Recognition of a Sigma-70 Region 4 Domain by a Nanobody

A phenylalanine on one of the target's helices stood out in this binding site, an aromatic ring with aspartate, arginine and lysine close by. The target was an RNA polymerase sigma-70 region 4 domain-containing protein from a Clostridia bacterium, and the binder was a nanobody. Nothing was measured at the bench: all structures were computed, and each effect was judged from the predicted interface.

Target sequence: MENIDRKNFKNLSLKIEKLVNENSLTYNQEKIIRLRYGIDNEKPASFKEMIKILKISPKELKKEINISDRKVFNLIKSKL

Starting nanobody: EVQLVESGGGLVQAGGSLRLSCVASGITVSGGIFAWYRQPPGNERDWVATILFDRIFYADSVKGRFTVSRDNAKNTLYLQMNSLEPEDTATYYCWDFARDIWGQGTLVTVSS

Predicted complex (target, then binder):
């Protein structure tokens, strides 16, 4: 997430964290969302960083990111 | 001050095409979550598409006809609308999830 405005990213991260905290997620779903959306850090983790932290294959991580992004999308859509 | 400004609406015949723009100021369009919505005359606002980082989601009614894109250099989101139908007639809005900010809208009228 190079080029993301730090202030804009912080606001985004806080809103995503609220959605995560208000919904039932599996341990793995929450961990991936927190890393990808930078909830516990000042910036999103890169794909390479996530592989290292989660200790999973690139193929498996791609699948988990797809699932996680769709879940975030559905949560955002349902709030409108 | 944060603003989103839509443009590019107009009158077009069924089967035609239009490209809408959403120019952002005070925020960047890169790496965020944005959406296009539309409000048909006399009806509630309908979801059209969402950009979630590098993912794009479309409403079933527009899949294959509408394409969303992002131009980071111009700080602009686009909605390319092809094969327009009269039921696409609406005021189109862009929306920033992070700040819950809407643009003023741009009217698209599709004549038969």
């Amino acid at each position: 997430m190079e080029n993301i405005d730090r202030k804009n990213f912080k606001n985004l991260s806080l809103k995503i964290e609220k959605l995560v905290n208000e919904n039932s997620l599996t341990y793995n779903q929450e961990k991936i969302i927190r890393l990808r959306y930078g909830i516990d850090n000042e910036k999103p983790a890169s794909f390479k960083e996530m592989i290292k932290i989660l200790k999973i294959s690139p193929k498996e991580l791609k699948k988990e990111i797809n699932i996680s992004d769709r879940k975030v999308f559905n949560l955002i859509k349902s709030k409108l | 001050e944060v603003q989103l400004v839509e443009s590019g609406g107009g009158l077009v015949q069924a089967g035609g095409s239009l490209r809408l723009s959403c120019v952002a100021s005070g925020i960047t369009v890169s790496g965020g979550i944005f959406a296009w919505y539309r409000q048909p005359p006399g009806n509630e606002r309908d979801w059209v598409a969402t950009i979630l980082f590098d993912r794009i989601f479309y409403a079933d009614s527009v899949k294959g006809r509408f394409t969303v894109s992002r131009d980071n250099a111009k700080n602009t989101l686009y909605l390319q609308m092809n094969s327009l139908e009269p039921e696409d007639t609406a005021t189109y809005y862009c929306w920033d999830f992070a700040r819950d900010i809407w643009g003023q809208g741009t009217l698209v009228t599709v004549s038969s």

Numbering was sequential along each chain rather than by an antibody scheme. In the starting model, the nanobody's Trp47, Thr50, Leu52 and Phe57 surrounded that ring, target Phe73, while its CDR3 loop lay against target Leu12, Lys15, Ile16 and Ile76. Each mutant was made from the best nanobody so far, called the parent sequence, and compared with it.

G31F+F57S came out behind in the prediction. In the parent, Gly31 of CDR1 had only grazed target Ile4 and Leu12, while Phe57 of CDR2 had rested against target Arg70 and Phe73. The mutant could not be placed with confidence. Either added bulk at 31 or the missing ring at 57 might have been responsible, and neither substitution was kept.

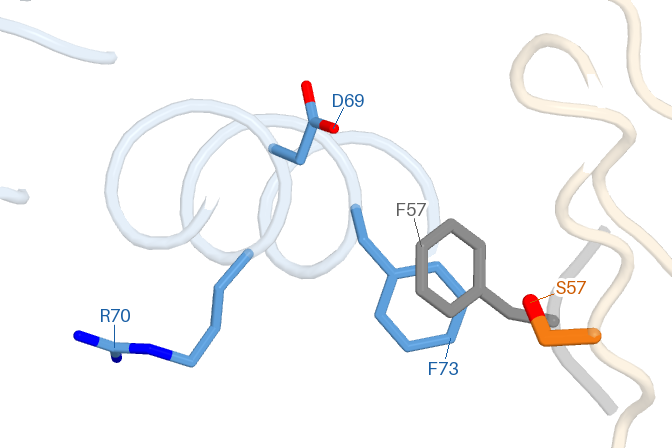
F57S beside target Asp69, Arg70 and Phe73, with the old side chain gray, the new one orange and target residues blue. Here and below, any dashes link polar atoms that lie close in one sampled model; the text counts only contacts that most of the models share.

R55S+I56L, both in CDR2, came out ahead and became the parent sequence. Arg55 had hydrogen-bonded to target Asn66 and formed a salt bridge with Asp69, but it also lay near the like-charged Arg70. Ser55 kept a hydrogen bond to Asp69 without carrying a charge. The nanobody's Asp54 lost both its salt bridge to target Arg36 and its closeness to Asp69, and position 56 had no lasting contact before or after. Reduced repulsion may have helped, although the two substitutions could not be credited separately.

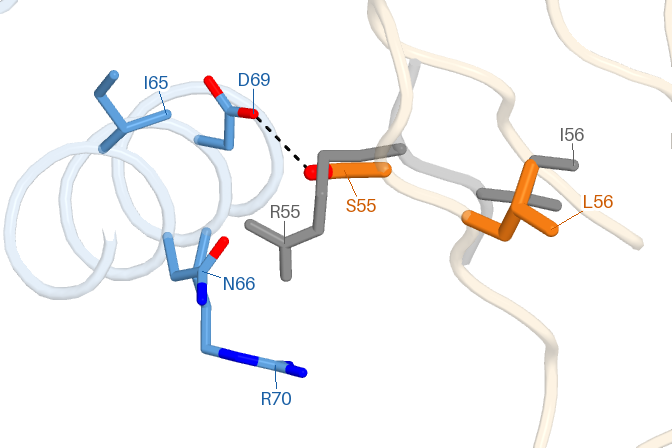
R55S and I56L with target Asn66, Asp69 and Arg70.

With R99K+D100L in CDR3, the prediction fell far behind, and no reliable complex emerged. Arg99 had hydrogen-bonded to target Asn8, and Asp100 had brushed target Lys15. Lysine preserves arginine's charge but not its hydrogen-bonding geometry, and leucine removes an acid from a basic neighborhood. Either could have mattered.

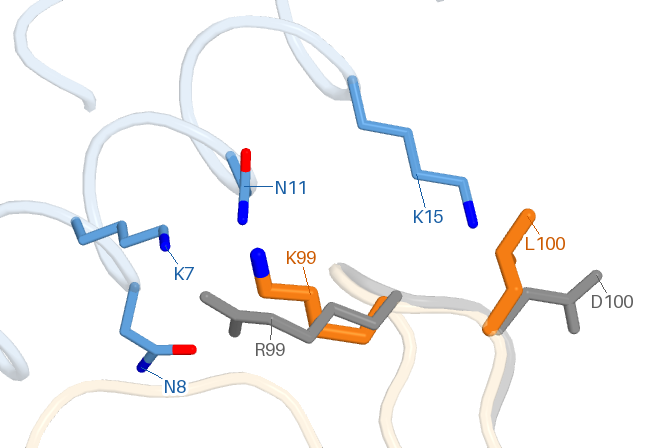
R99K and D100L laid onto the parent's pose, near target Asn8, Asn11 and Lys15.

I33V+W95A also finished far behind. Ile33 of CDR1 had touched target Leu12 and Ile76, and Trp95 of CDR3 had covered target Ile76 and Leu80. The mutant had no dependable pose. Both substitutions removed nonpolar bulk from around the same target isoleucine, which suggested that this patch needed filling, though their separate costs were unknown.

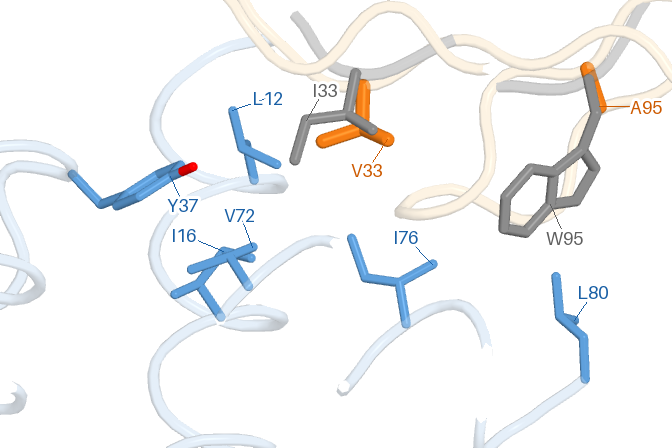
I33V and W95A laid onto the parent's pose, with target Leu12, Ile76 and Leu80.

S55R+R99N came out level with the parent sequence and was not adopted. The restored Arg55 hydrogen-bonded to target Asn66 instead of Asp69, and the nanobody's Asp54 again approached the like-charged Asp69. Asn99 found target Asn11 where arginine had reached Asn8, and the nanobody's Phe53 gained contact with target Leu12. Arginine was thus dispensable at 99 and tolerable at 55, at least in this pairing, where opposing effects might have cancelled.

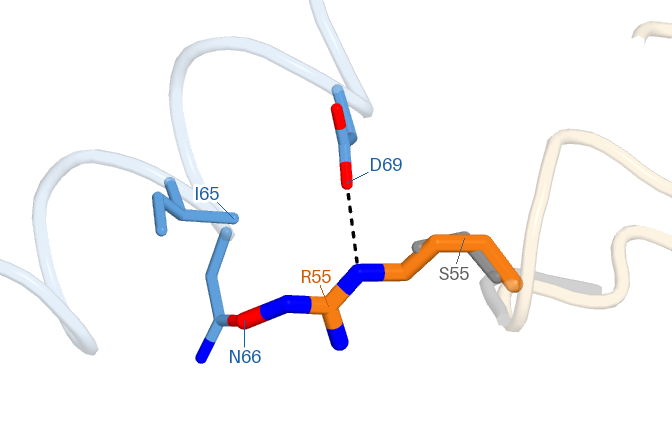
S55R with target Ile65, Asn66 and Asp69.

G26A+F53Y made no appreciable difference to the prediction, so the parent stood. Gly26 of CDR1 had skimmed target Ile4, and alanine there had no regular partner. Phe53 of CDR2 had lain against target Phe9, Arg36 and Tyr37; tyrosine kept the latter two and added a hydrogen bond to the Arg36 backbone. The nanobody's Phe97 meanwhile lost touch with target Leu19. The new hydrogen bond brought no net gain in this mutant.

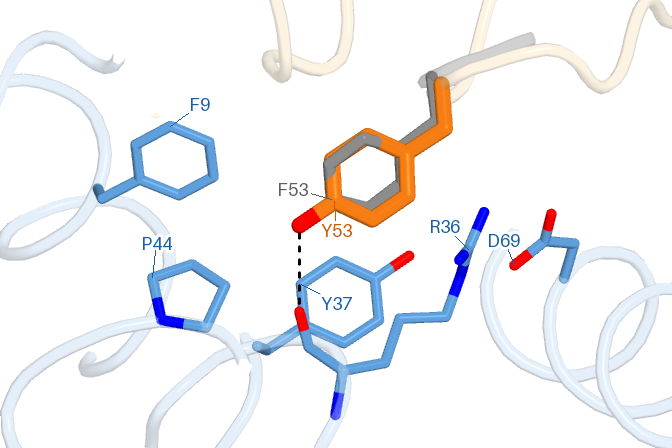
F53Y with target Phe9, Arg36 and Tyr37.

S30E left the prediction about even and was set aside. Neither serine nor glutamate at this CDR1 position engaged the target consistently, which probably explained the tolerance. A hydrogen bond from the nanobody's Thr28 to target Asp5 disappeared without evident cost.

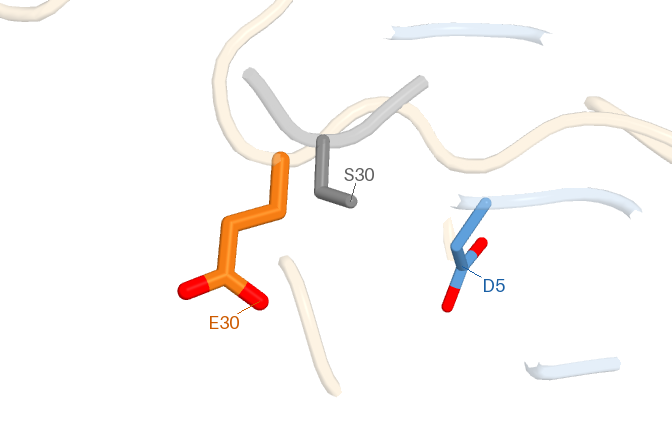
S30E with target Asp5.

The mutant T50V+A98N came out behind. At position 50 in CDR2, valine met target Phe73 as threonine had. In CDR3, Ala98 had nestled against target Asn11 and Leu12, whereas asparagine hydrogen-bonded to the backbone of Asn8. The nanobody's Phe97 lost target Ile16 and Leu19, and its Leu52 exchanged target Asp69 for Tyr37. The larger, polar residue at 98 may have displaced CDR3 from its nonpolar seat, but a contribution from valine could not be excluded.

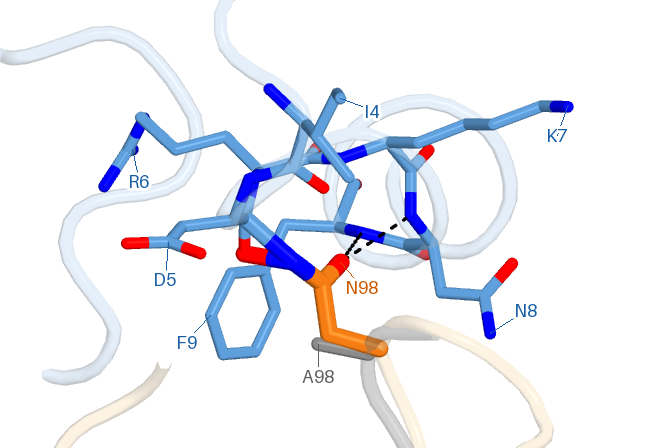
A98N near target Lys7, Asn8 and Phe9, with the parent laid onto the mutant's pose.

S55T+D100Y landed far behind, with no trustworthy arrangement of the two proteins. Ser55 had hydrogen-bonded to target Asp69; threonine retains the hydroxyl but adds a branch beside the backbone. Tyrosine put a large neutral ring where Asp100 had lightly met target Lys15. This was another heavy loss involving position 100, though again in company with a second substitution.

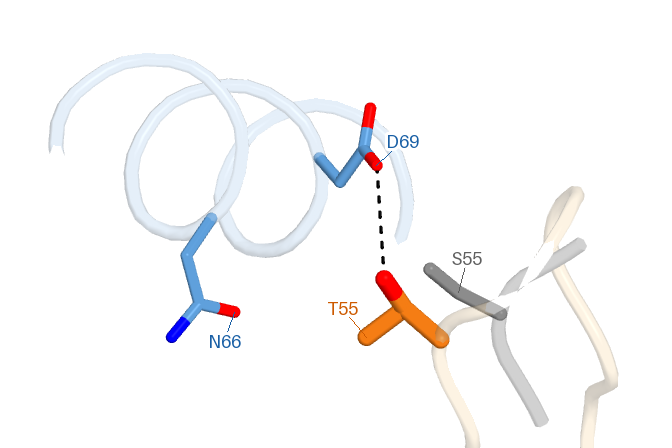
S55T with target Asn66 and Asp69.

F53M came out ahead in the prediction and was carried forward. Methionine stayed against target Arg36 and Tyr37 but gave up the ring's contact with Phe9, and the nanobody's Thr28 lost its hydrogen bond to target Asp5. These losses did not explain the gain. Possibly a flexible, unbranched chain fitted beside the arginine and tyrosine more easily than a rigid ring.

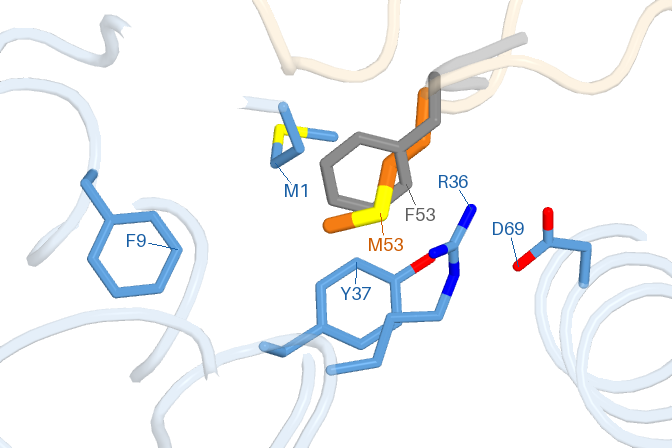
F53M with target Phe9, Arg36 and Tyr37.

On this new parent sequence, S30E again came out roughly level and was not retained. Position 30 still lacked a persistent partner with either side chain, so the added negative charge apparently had little to act on.

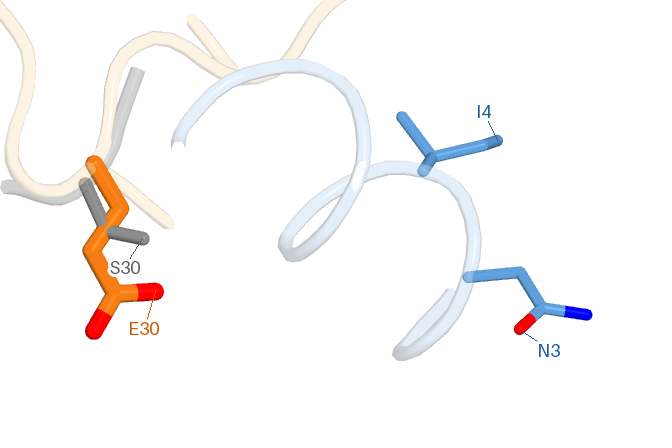
S30E with target Asn3 and Ile4.

S55M put the design behind in the prediction. Methionine lay along target Asn66 and Asp69, but the serine's hydrogen bond to Asp69 was gone. Since serine and arginine had each hydrogen-bonded to one of these residues, the result suggested that this polar spot was poorly served by nonpolar contact alone.

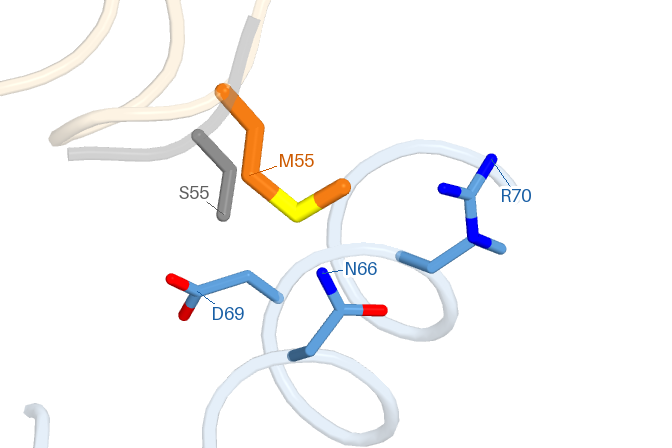
S55M with target Asn66, Asp69 and Arg70.

S30E+M53K came out ahead and replaced the parent sequence. Glu30 remained clear of the target, while Lys53 preserved methionine's contacts with target Arg36 and Tyr37 and added a hydrogen bond to the Arg36 backbone. Because S30E alone had been neutral on the same parent, lysine was the likely source of the gain. Tyrosine had reached that backbone without net benefit, so the advantage may have lain in combining a hydrogen bond with a flexible chain.

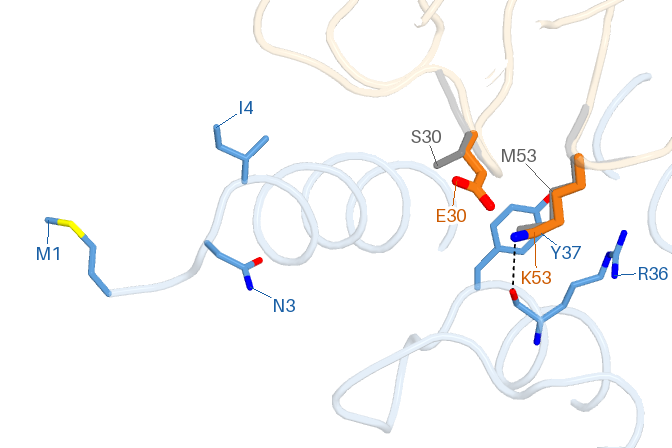
M53K and S30E with target Asn3, Ile4, Arg36 and Tyr37.

L52K, at the neighboring CDR2 position, dropped far behind. Leu52 had fitted against target Asp69, Val72 and Phe73, and with lysine the complex could no longer be modelled convincingly. Although the aspartate offered an opposite charge, the valine and phenylalanine probably made this site too nonpolar to bury a lysine.

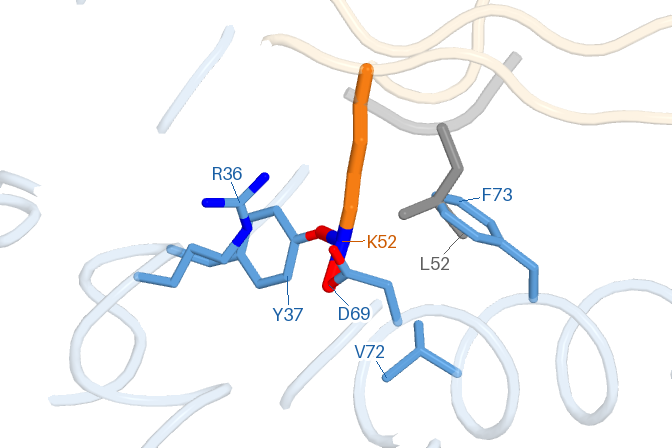
L52K with target Asp69, Val72 and Phe73.

F57S on its own came out far behind, leaving the pose uncertain. Phe57 had spanned target Asp69, Arg70 and Phe73. An aromatic ring can lie against both an arginine and another ring, whereas serine is too small to cover that surface. This substitution could therefore have been enough to account for the earlier loss with G31F+F57S.

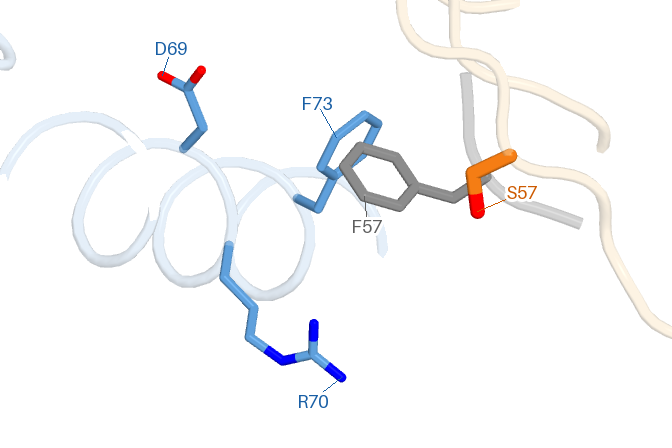
F57S with target Asp69, Arg70 and Phe73.

For L52I+F57L, the prediction was likewise far behind and yielded no credible pose. The parent's Leu52 and Phe57 had both met target Asp69 and Phe73. Isoleucine moved a branch point and leucine replaced a flat ring, yet both positions stayed hydrophobic. Shape therefore seemed to matter at one or both of them.

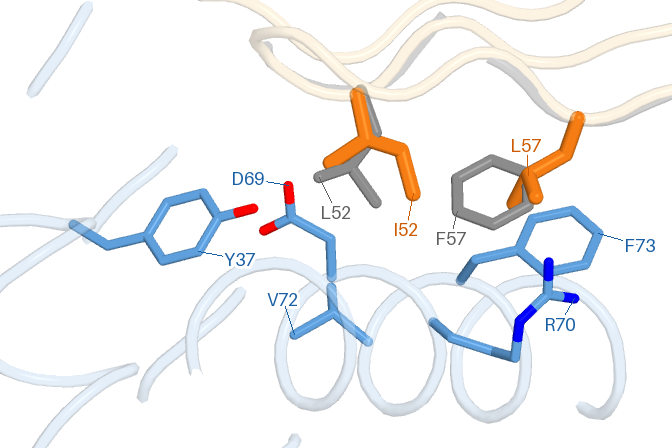
L52I and F57L laid onto the parent's pose, with target Asp69, Arg70, Val72 and Phe73.

F57R+D100E came out far behind as well, and the mutant's position on the target was unresolved. Arginine replaced the ring beside target Arg70 and Phe73, plausibly bringing like charges together. Glutamate kept the charge of Asp100, which had only just reached target Lys15. The loss of Phe57 seemed the likelier cause, but the longer acid was not tested alone.

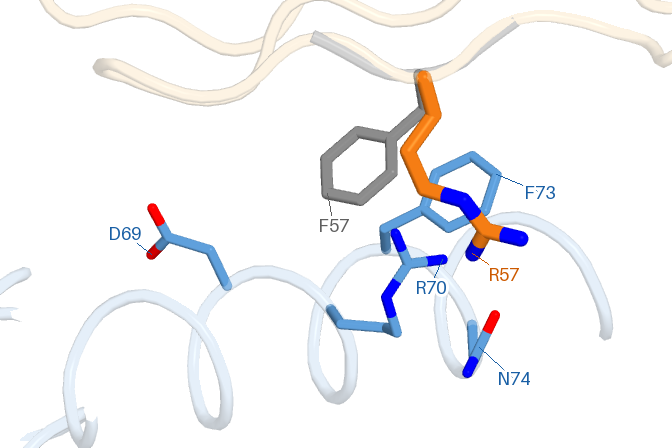
F57R laid onto the parent's pose, with target Asp69, Arg70 and Phe73.

The best design overall carried S30E+F53K+R55S+I56L. It came out far ahead of the starting nanobody in the prediction, although its modelled interface was only moderately confident.

Final nanobody: EVQLVESGGGLVQAGGSLRLSCVASGITVEGGIFAWYRQPPGNERDWVATILKDSLFYADSVKGRFTVSRDNAKNTLYLQMNSLEPEDTATYYCWDFARDIWGQGTLVTVSS

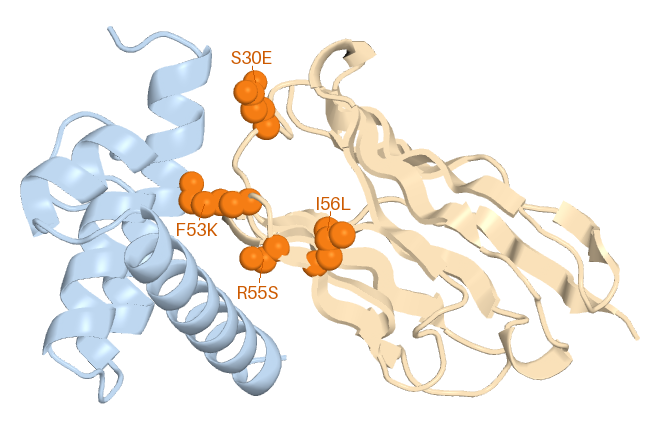
The whole final complex, with the target pale blue, the nanobody pale orange and side chains that differ from the start as orange spheres.

Against this target, the predictions favored a close-fitting nonpolar core. Around target Phe73, that meant leucine at nanobody position 52 and phenylalanine at 57, alongside Trp47 and Thr50. Over target Leu12, Ile16, Leu19, Ile76 and Leu80, it meant keeping the nanobody's Ile33, Trp95 and Phe97, with a small Ala98. Evidence for this second patch came from paired substitutions and, for Phe97, from contacts alone.

At the polar rim, the predictions favored a flexible chain at nanobody position 53, best of all a lysine reaching the backbone of target Arg36, and a hydrogen-bonding residue such as serine at 55, beside target Asp69. Position 30 accepted serine or glutamate. They disfavored lysine at 52, methionine at 55, loss of the ring at 57, and shrinking 33 and 95 together. Every mutant that altered the nanobody's Asp100 also fell far behind, so it appeared safest left alone, although its own role was never isolated.